# Minibinder variants against vibriobactin-specific isochorismatase

The target was bacterial vibriobactin-specific isochorismatase.

Target sequence: MRIEKENALLLVVDMQEKLFPHINRHQELIKKTLILLAGLKALAVPMMAARQYPRGLGDTIEELRPYFTTGYWDKLTFSCCGSEPLLAQLQGSGRKAVIIAGIEAHICVLQTVIDLKEHGLVPVVVTDAVGSRTDRDYEIALRRMEQAGAVLTTVESILFELCRQAGSEAFKTISKLVK

Starting binder: GNIDPEKFFANLPGQKVLALLGAVQRIQAEGLSDEEVVESFREILPDNEDVANATDEDILALYRQMVEDMRKQ

Predicted complex (target, then binder):
């Protein structure tokens, strides 16, 4: 399936103060995630962020907050789809492709991917913008998500896929972000 | 004697917070007794000083606070 910017939305999963610092290569993860956010903003792709029990796990990390000024979707389930308000927003968006970033790849991200498929949505997992505490959990999670029917991509690949052609203003912006 | 949720969570590692959330969800899904709630919390947090020094009623109050937090979405 080709992903189009008019049919896509971003869901950032649980990039929170008590979880993020423990993620393997988290400094690279945040760099890639910020490129993704800036690129999707330039393409006018809607963005949502989830938080798992922020009383216990803290707020969304500071670097991402400028992109989510209208608020967050709090959940207590591992899957984002376990929150009825969050799932209703996804289903009511009119967008079938759900671009996914965040943590942990093998827990909340994986369970969200499985549930999105069960609800007839298309999970698009940005592999360099998801992470786990260990490489083993990360790598097995990607296999599980692919087997579940998720589209696997990278930050650069999805941004240019949505951009469609060279020479546009969006192309210039995205080219600067990814170099 | 009550457990102050703000201080309790501030000092708790994120992985222990996740374990407690899983327990709360299981407890609610299975309809477990108050005794089973207390046992679950003490098993997940065997070395936590707040839980070790707390009464069963203090632990149940913490559980109820977590359940209430779950309903405020």
């Amino acid at each position: 399936m080709r992903i189009e910017k008019e049919n896509a939305l971003l869901l950032v999963v649980d990039m929170q103060e008590k979880l993020f610092p423990h993620i393997n290569r988290h400094q690279e993860l945040i760099k890639k995630t910020l490129i993704l956010l800036a690129g999707l903003k330039a393409l006018a792709v809607p963005m949502m962020a989830a938080r798992q029990y922020p009383r216990g796990l803290g707020d969304t990390i500071e670097e991402l907050r400028p992109y989510f000024t209208t608020g967050y979707w709090d959940k207590l389930t591992f899957s984002c789809c376990g929150s009825e308000p969050l799932l209703a927003q996804l289903q009511g968006s009119g967008r079938k492709a759900v671009i996914i970033a965040g943590i942990e790849a093998h827990i909340c991200v994986l369970q969200t991917v499985i549930d999105l498929k069960e609800h007839g949505l298309v999970p698009v997992v940005v592999t360099d913008a998801v992470g786990s505490r260990t490489d083993r959990d990360y790598e097995i999670a990607l296999r599980r998500m692919e087997q579940a029917g998720a589209v696997l991509t990278t930050v650069e690949s999805i941004l240019f896929e949505l951009c469609r052609q060279a020479g546009s203003e969006a192309f210039k912006t995205i080219s600067k972000l990814v170099k | 004697g009550n457990i102050d949720p703000e201080k309790f969570f501030a000092n708790l590692p994120g992985q222990k917070v996740l374990a407690l959330l899983g327990a709360v969800q299981r407890i609610q899904a299975e309809g477990l007794s108050d005794e089973e709630v207390v046992e679950s919390f003490r098993e997940i947090l065997p070395d936590n000083e707040d839980v070790a020094n707390a009464t069963d009623e203090d632990i149940l109050a913490l559980y109820r606070q977590m359940v209430e937090d779950m309903r405020k979405q």

All structures and changes in binding described here were predicted by computation, and none was measured.

## D69I and Q73E

Consider D69I with Q73E, which was predicted to bind worse than the starting design. In the binder's fifth helix, Asp69 had hydrogen bonded to target Tyr53 and formed a salt bridge with Arg55, while binder Gln73 lay against target Asp74, Lys75 and Leu76. The variant could not be placed reliably. Isoleucine can make neither polar bond, and glutamate might have repelled Asp74, so either swap could have hurt. Neither was kept.

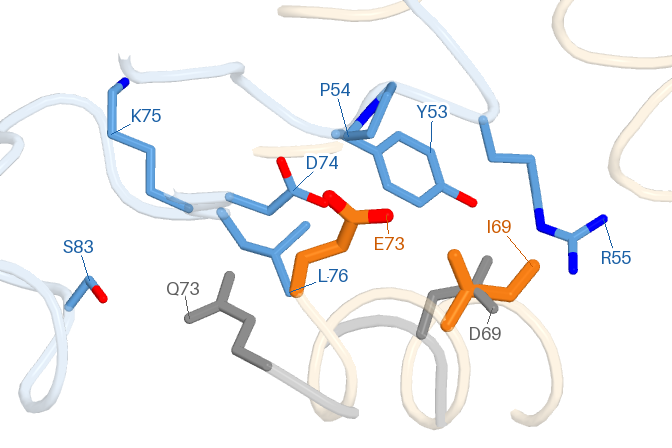
D69I and Q73E laid onto the earlier design's pose near target Tyr53, Arg55 and Asp74, with old side chains gray, new ones orange and target residues blue. The close-ups each come from a single predicted structure, whose polar contacts are dashed; the description keeps to bonds found in a majority of the models.

## Q15P and V17I

Q15P with V17I was flagged as probably indistinguishable from the current lead in predicted binding. Both sit in the binder's second helix. Pro15 gave up glutamine's hydrogen bond to target Arg133 but still touched that residue and added His22. Binder Ile17 kept valine's contacts with target Gly56 and Leu57 and lost Tyr53. Gains and losses may have cancelled, and the starting design stayed.

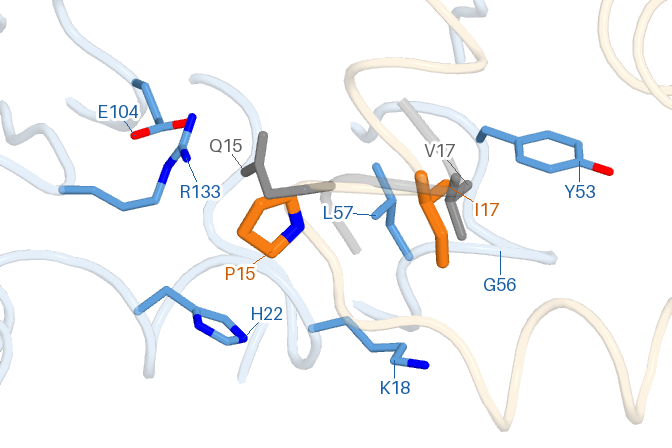
Q15P and V17I with target His22, Tyr53, Gly56, Leu57 and Arg133.

## Q15P and R71E

The modelled interface after Q15P and R71E was plausibly as stable as before. Binder Pro15 again traded the hydrogen bond to target Arg133 for contact with His22, and binder Val17 slipped off target Tyr53. Position 71, in the fifth helix, made no lasting contact with either charge. The swaps were not carried forward.

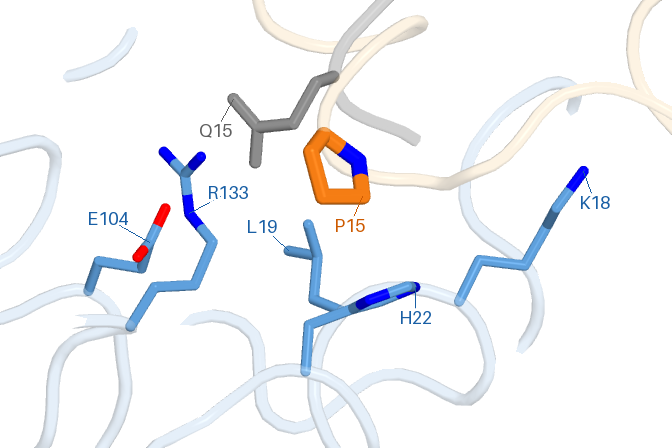
Q15P beside target His22 and Arg133.

## F9H, A10I, V17Y and L18M

If F9H, A10I, V17Y and L18M were made, the binder was expected to bind far worse. Its first-helix residues Phe9 and Ala10 had made backbone hydrogen bonds to target Lys18, and its Phe9, Val17 and Leu18 together covered target Leu19, Tyr53, Arg55, Gly56 and Leu57. No dependable complex emerged. Tyrosine may have crowded that patch, but the four effects could not be separated, and all were dropped.

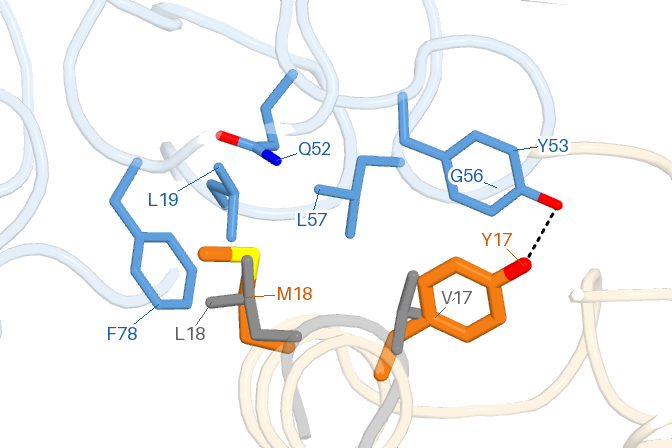
V17Y and L18M among target Leu19, Tyr53, Gly56 and Leu57.

## Q25N and G31N

For the Q25N and G31N variant, the predicted verdict was an improved binder. Asn25, in the second helix, kept glutamine's hydrogen bond to the backbone of target Leu76 and added contact with Thr77. Binder Leu21 and Val24 now reached Leu76, although Val17 left target Tyr53. The shorter amide may have drawn the helix closer. Loop position 31 stayed off the target but was not tested separately. This variant became the current lead.

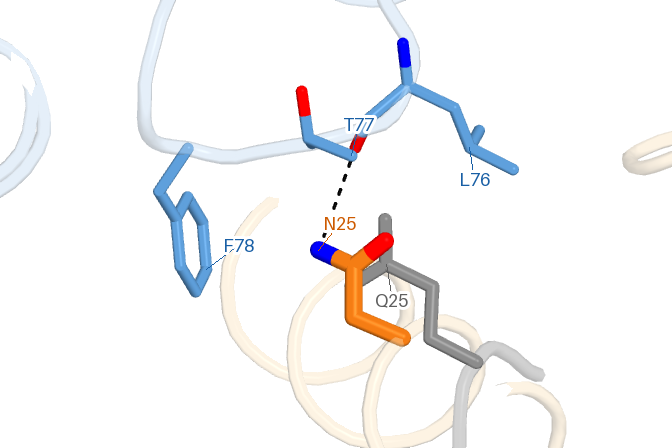
Q25N next to target Leu76, Thr77 and Phe78.

## E6P and M66Y

Consider E6P with M66Y, which greatly worsened predicted binding. Binder Glu6 had formed a salt bridge with target Arg55, and binder Met66 had rested on target Tyr53. The new contacts could not be determined. Proline removed the charge and may have disturbed the first helix, while tyrosine may have fitted poorly where flexible methionine had been. The current lead was unchanged.

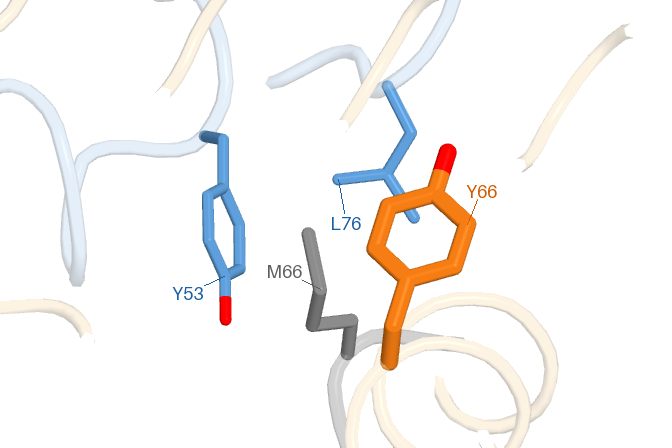
M66Y near target Tyr53 and Leu76.

## E6D, Q15Y, L21W and Q73D

The set E6D, Q15Y, L21W and Q73D was flagged in the prediction as far looser than the current lead, with no trustworthy placement. Binder Leu21 had nestled against target Gln52, Tyr53 and Leu76, where tryptophan was possibly too large. Binder Gln73 had hydrogen bonded to the backbone of target Asp74, an unpromising neighbour for another acid. The swaps at Glu6 and Gln15 could also have upset contacts with target Arg55 and Arg133, respectively. None was kept.

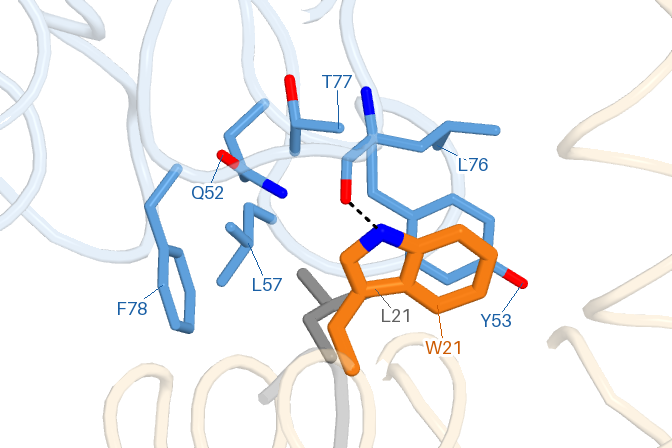
L21W among target Gln52, Tyr53, Leu76 and Phe78.

## K7E, Q15L, N25M and N48D

After K7E, Q15L, N25M and N48D, the computed interface was less stable. Binder Met25 touched target Thr77 and Phe78 but lost asparagine's hydrogen bond to the Leu76 backbone, and binder Val24 also left Leu76. Binder Leu15 only grazed target Arg133, though Val17 regained target Tyr53. Binder positions 7 and 48 had no stable contacts before or after. The missing hydrogen bond was one plausible cause, and the variant was set aside.

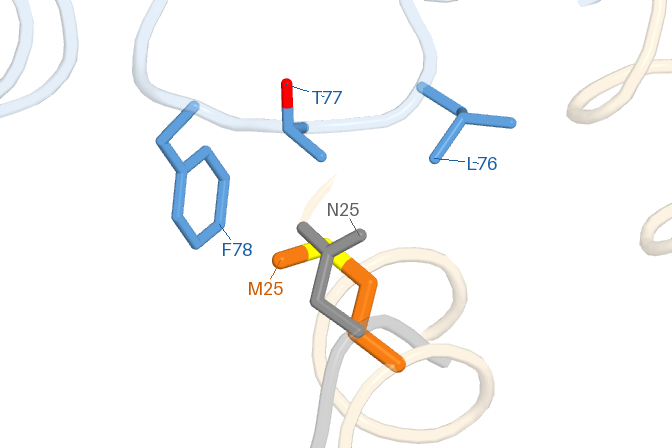
N25M beside target Leu76, Thr77 and Phe78.

## V17N and N25W

With V17N and N25W made, the binder was predicted to bind far worse, and its position became uncertain. Asparagine put a polar group where binder Val17 had covered target Gly56 and Leu57. Tryptophan replaced the small amide bonded to the backbone of target Leu76 with a bulky ring. Either could have accounted for the decline, and both were discarded.

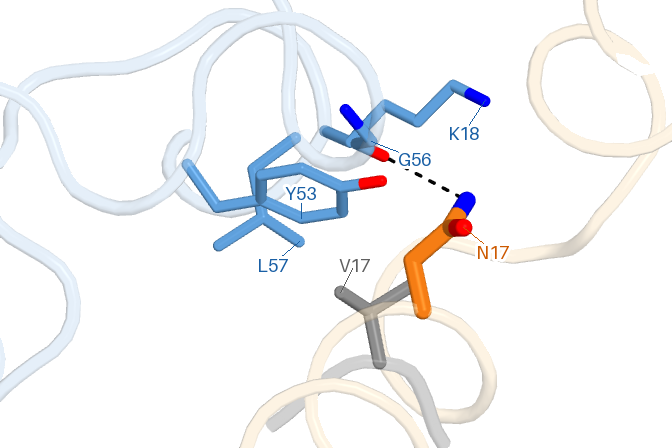
V17N with target Lys18, Tyr53, Gly56 and Leu57.

## P13E, V17I, E43A and Q65Y

For P13E, V17I, E43A and Q65Y, the computed verdict was a greatly improved binder. Where Val17 had touched target Gly56 and Leu57, Ile17 met Lys18, Tyr53 and Leu57. In the binder's loop, Glu13 brushed target His22, which Pro13 had not reached. Binder Tyr65 lost glutamine's faint contact with target Arg55, and position 43 remained off the interface.

Nearby, binder Ala10 gained a backbone hydrogen bond to target Lys18, Gln15 reached target His22 and Leu18 reached target Gln52, while Phe9 left target Tyr53, Arg55 and Gly56. This resettling may explain the gain, but no single swap could be credited, and V17I had earlier been neutral alongside Q15P. All four entered the current lead.

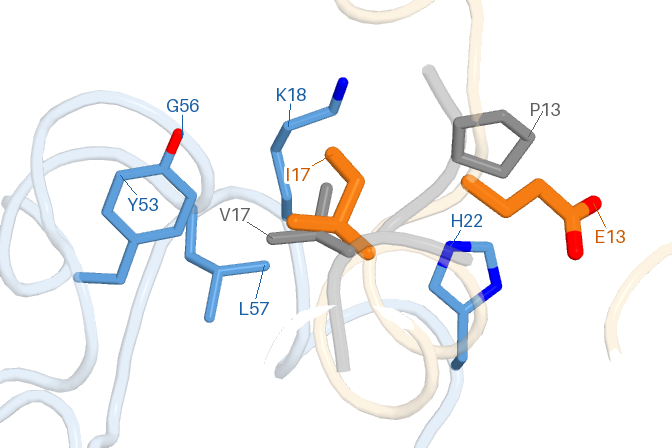
P13E and V17I near target Lys18, His22, Tyr53 and Leu57.

## E13Y, I17K, L18Y and Q73E

Consider E13Y, I17K, L18Y and Q73E, which sharply worsened modelled binding and left no credible arrangement to inspect. Binder Ile17 had lain against target Lys18, Tyr53 and Leu57, so lysine may have buried a charge near another positive one. Tyrosine may have overfilled binder Leu18's place by target Gln52 and Phe78. Binder Gln73's contacts with target Tyr53, Pro54 and Arg55 were also at risk, as was Glu13's light touch on target His22. The current lead stood.

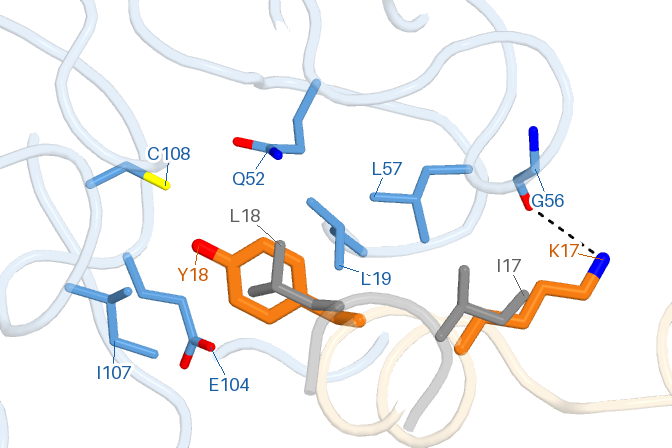
I17K and L18Y among target Leu19, Gln52, Leu57 and Glu104.

## Q15P

Q15P alone was flagged as probably tighter than the current lead in the prediction. Binder Gln15 had hydrogen bonded to the backbone of target Leu19 and leaned on His22 and Arg133. Proline kept only the latter two contacts, so contacts alone did not explain the gain. Its rigid ring may have steadied the start of the second helix. Since it had been neutral in two earlier pairs, the benefit apparently depended on the surrounding sequence. The swap was kept.

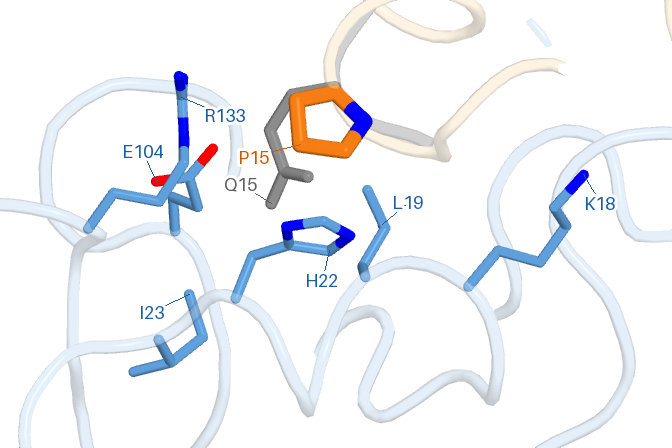
Q15P with target Leu19, His22 and Arg133.

## I17V, L18Y, M66E and M70H

The interface after I17V, L18Y, M66E and M70H was predicted to be far less stable, and its geometry was unresolved. Binder Leu18 had fitted against target Leu19, Gln52 and Phe78, while binder Ile17, Met66 and Met70 all touched target Tyr53. Valine had been tolerated at 17 before, so the bulk at 18 or the polar replacements for methionine were perhaps likelier causes. No swap was retained.

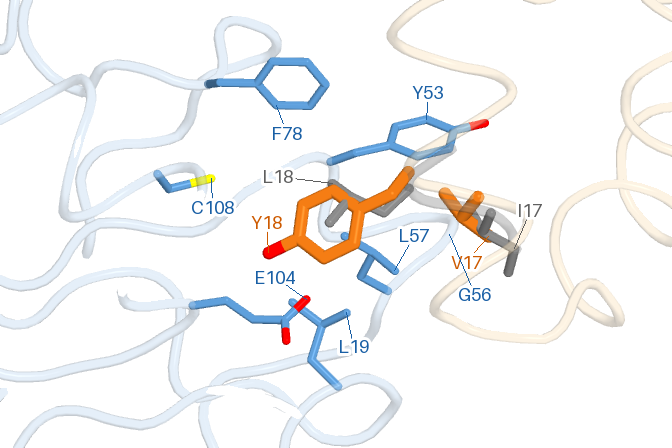
I17V and L18Y near target Leu19, Tyr53, Leu57 and Phe78.

## G14V and M66Q

If G14V and M66Q were made, binding was expected to be far worse. Binder Gly14, early in the second helix, had lightly touched target Lys18, Leu19, His22 and Leu57, suggesting little room for a branched side chain. Glutamine at 66 offered target Tyr53 a more polar partner than methionine. Without a reliable structure neither explanation could be confirmed, and the pair was dropped.

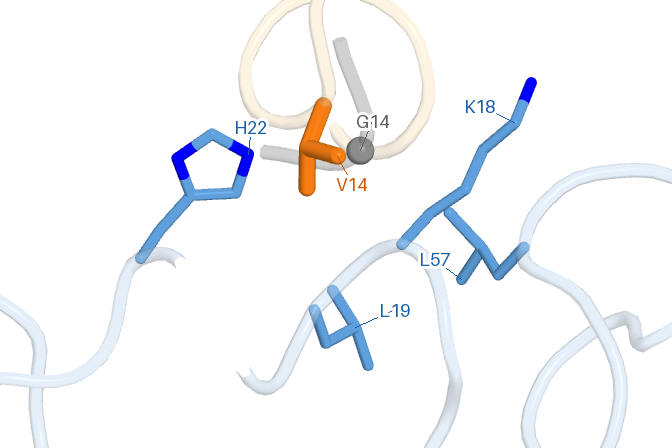
G14V among target Lys18, Leu19, His22 and Leu57.

## P15A

For P15A, the predicted verdict was a badly impaired binder. Ala15 held neither of proline's contacts with target His22 and Arg133. Binder Glu13, Ile17 and Leu18 also lost target His22, Lys18 and Gln52, respectively. New contacts from binder Leu21 to target Tyr53 and from binder Tyr65 to target Arg55, including a hydrogen bond, did not compensate. This isolated swap suggested that the proline ring helped seat the whole segment, and Pro15 stayed.

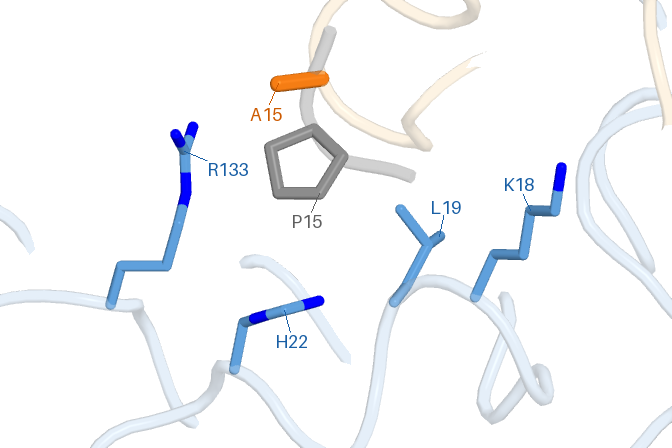
P15A beside target Lys18, His22 and Arg133.

## The resulting design and what the target favored

The best design carried P13E, Q15P, V17I, Q25N, G31N, E43A and Q65Y. It was predicted to bind far better than the start, with a confidently modelled interface.

Final binder: GNIDPEKFFANLEGPKILALLGAVNRIQAENLSDEEVVESFRAILPDNEDVANATDEDILALYRYMVEDMRKQ

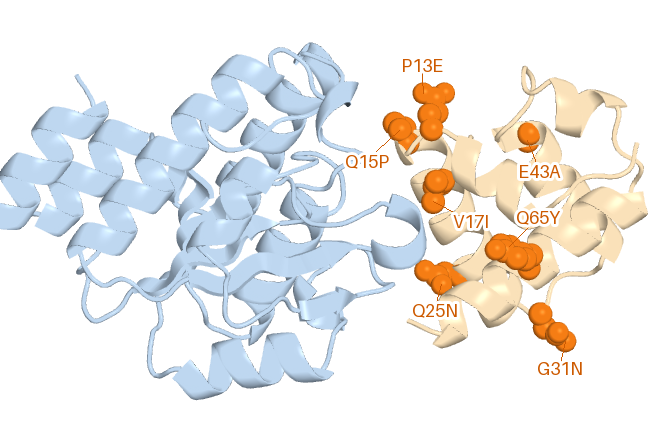
The whole final complex, with the target pale blue, the binder pale orange and side chains that differ from the start as orange spheres.

The predictions favored a second helix with medium-sized aliphatic residues, Ile17, Leu18 and Leu21, over target Leu19, Gln52, Tyr53, Leu57, Leu76 and Phe78. At one end they favored tiny Gly14 and, in the later sequence, Pro15 against target His22 and Arg133. At the other they favored a short amide, Asn25, bonded to the backbone of target Leu76.

Around that helix, binder Phe9, Ala10 and Leu12 made backbone hydrogen bonds to target Lys18. The fifth helix supplied flexible, nonpolar Met66 and Met70 for target Tyr53, and acidic Asp69 for both Tyr53 and Arg55, with neutral binder Gln73 just beyond.

Only position 15 was changed in isolation, and there the predictions argued against trading proline for alanine. More tentatively, they favored avoiding large aromatics at binder positions 17, 18, 21, 25 and 66, polar residues at 17, 66 and 70, added bulk at 14, an acid at 73, and loss of the acid at 69.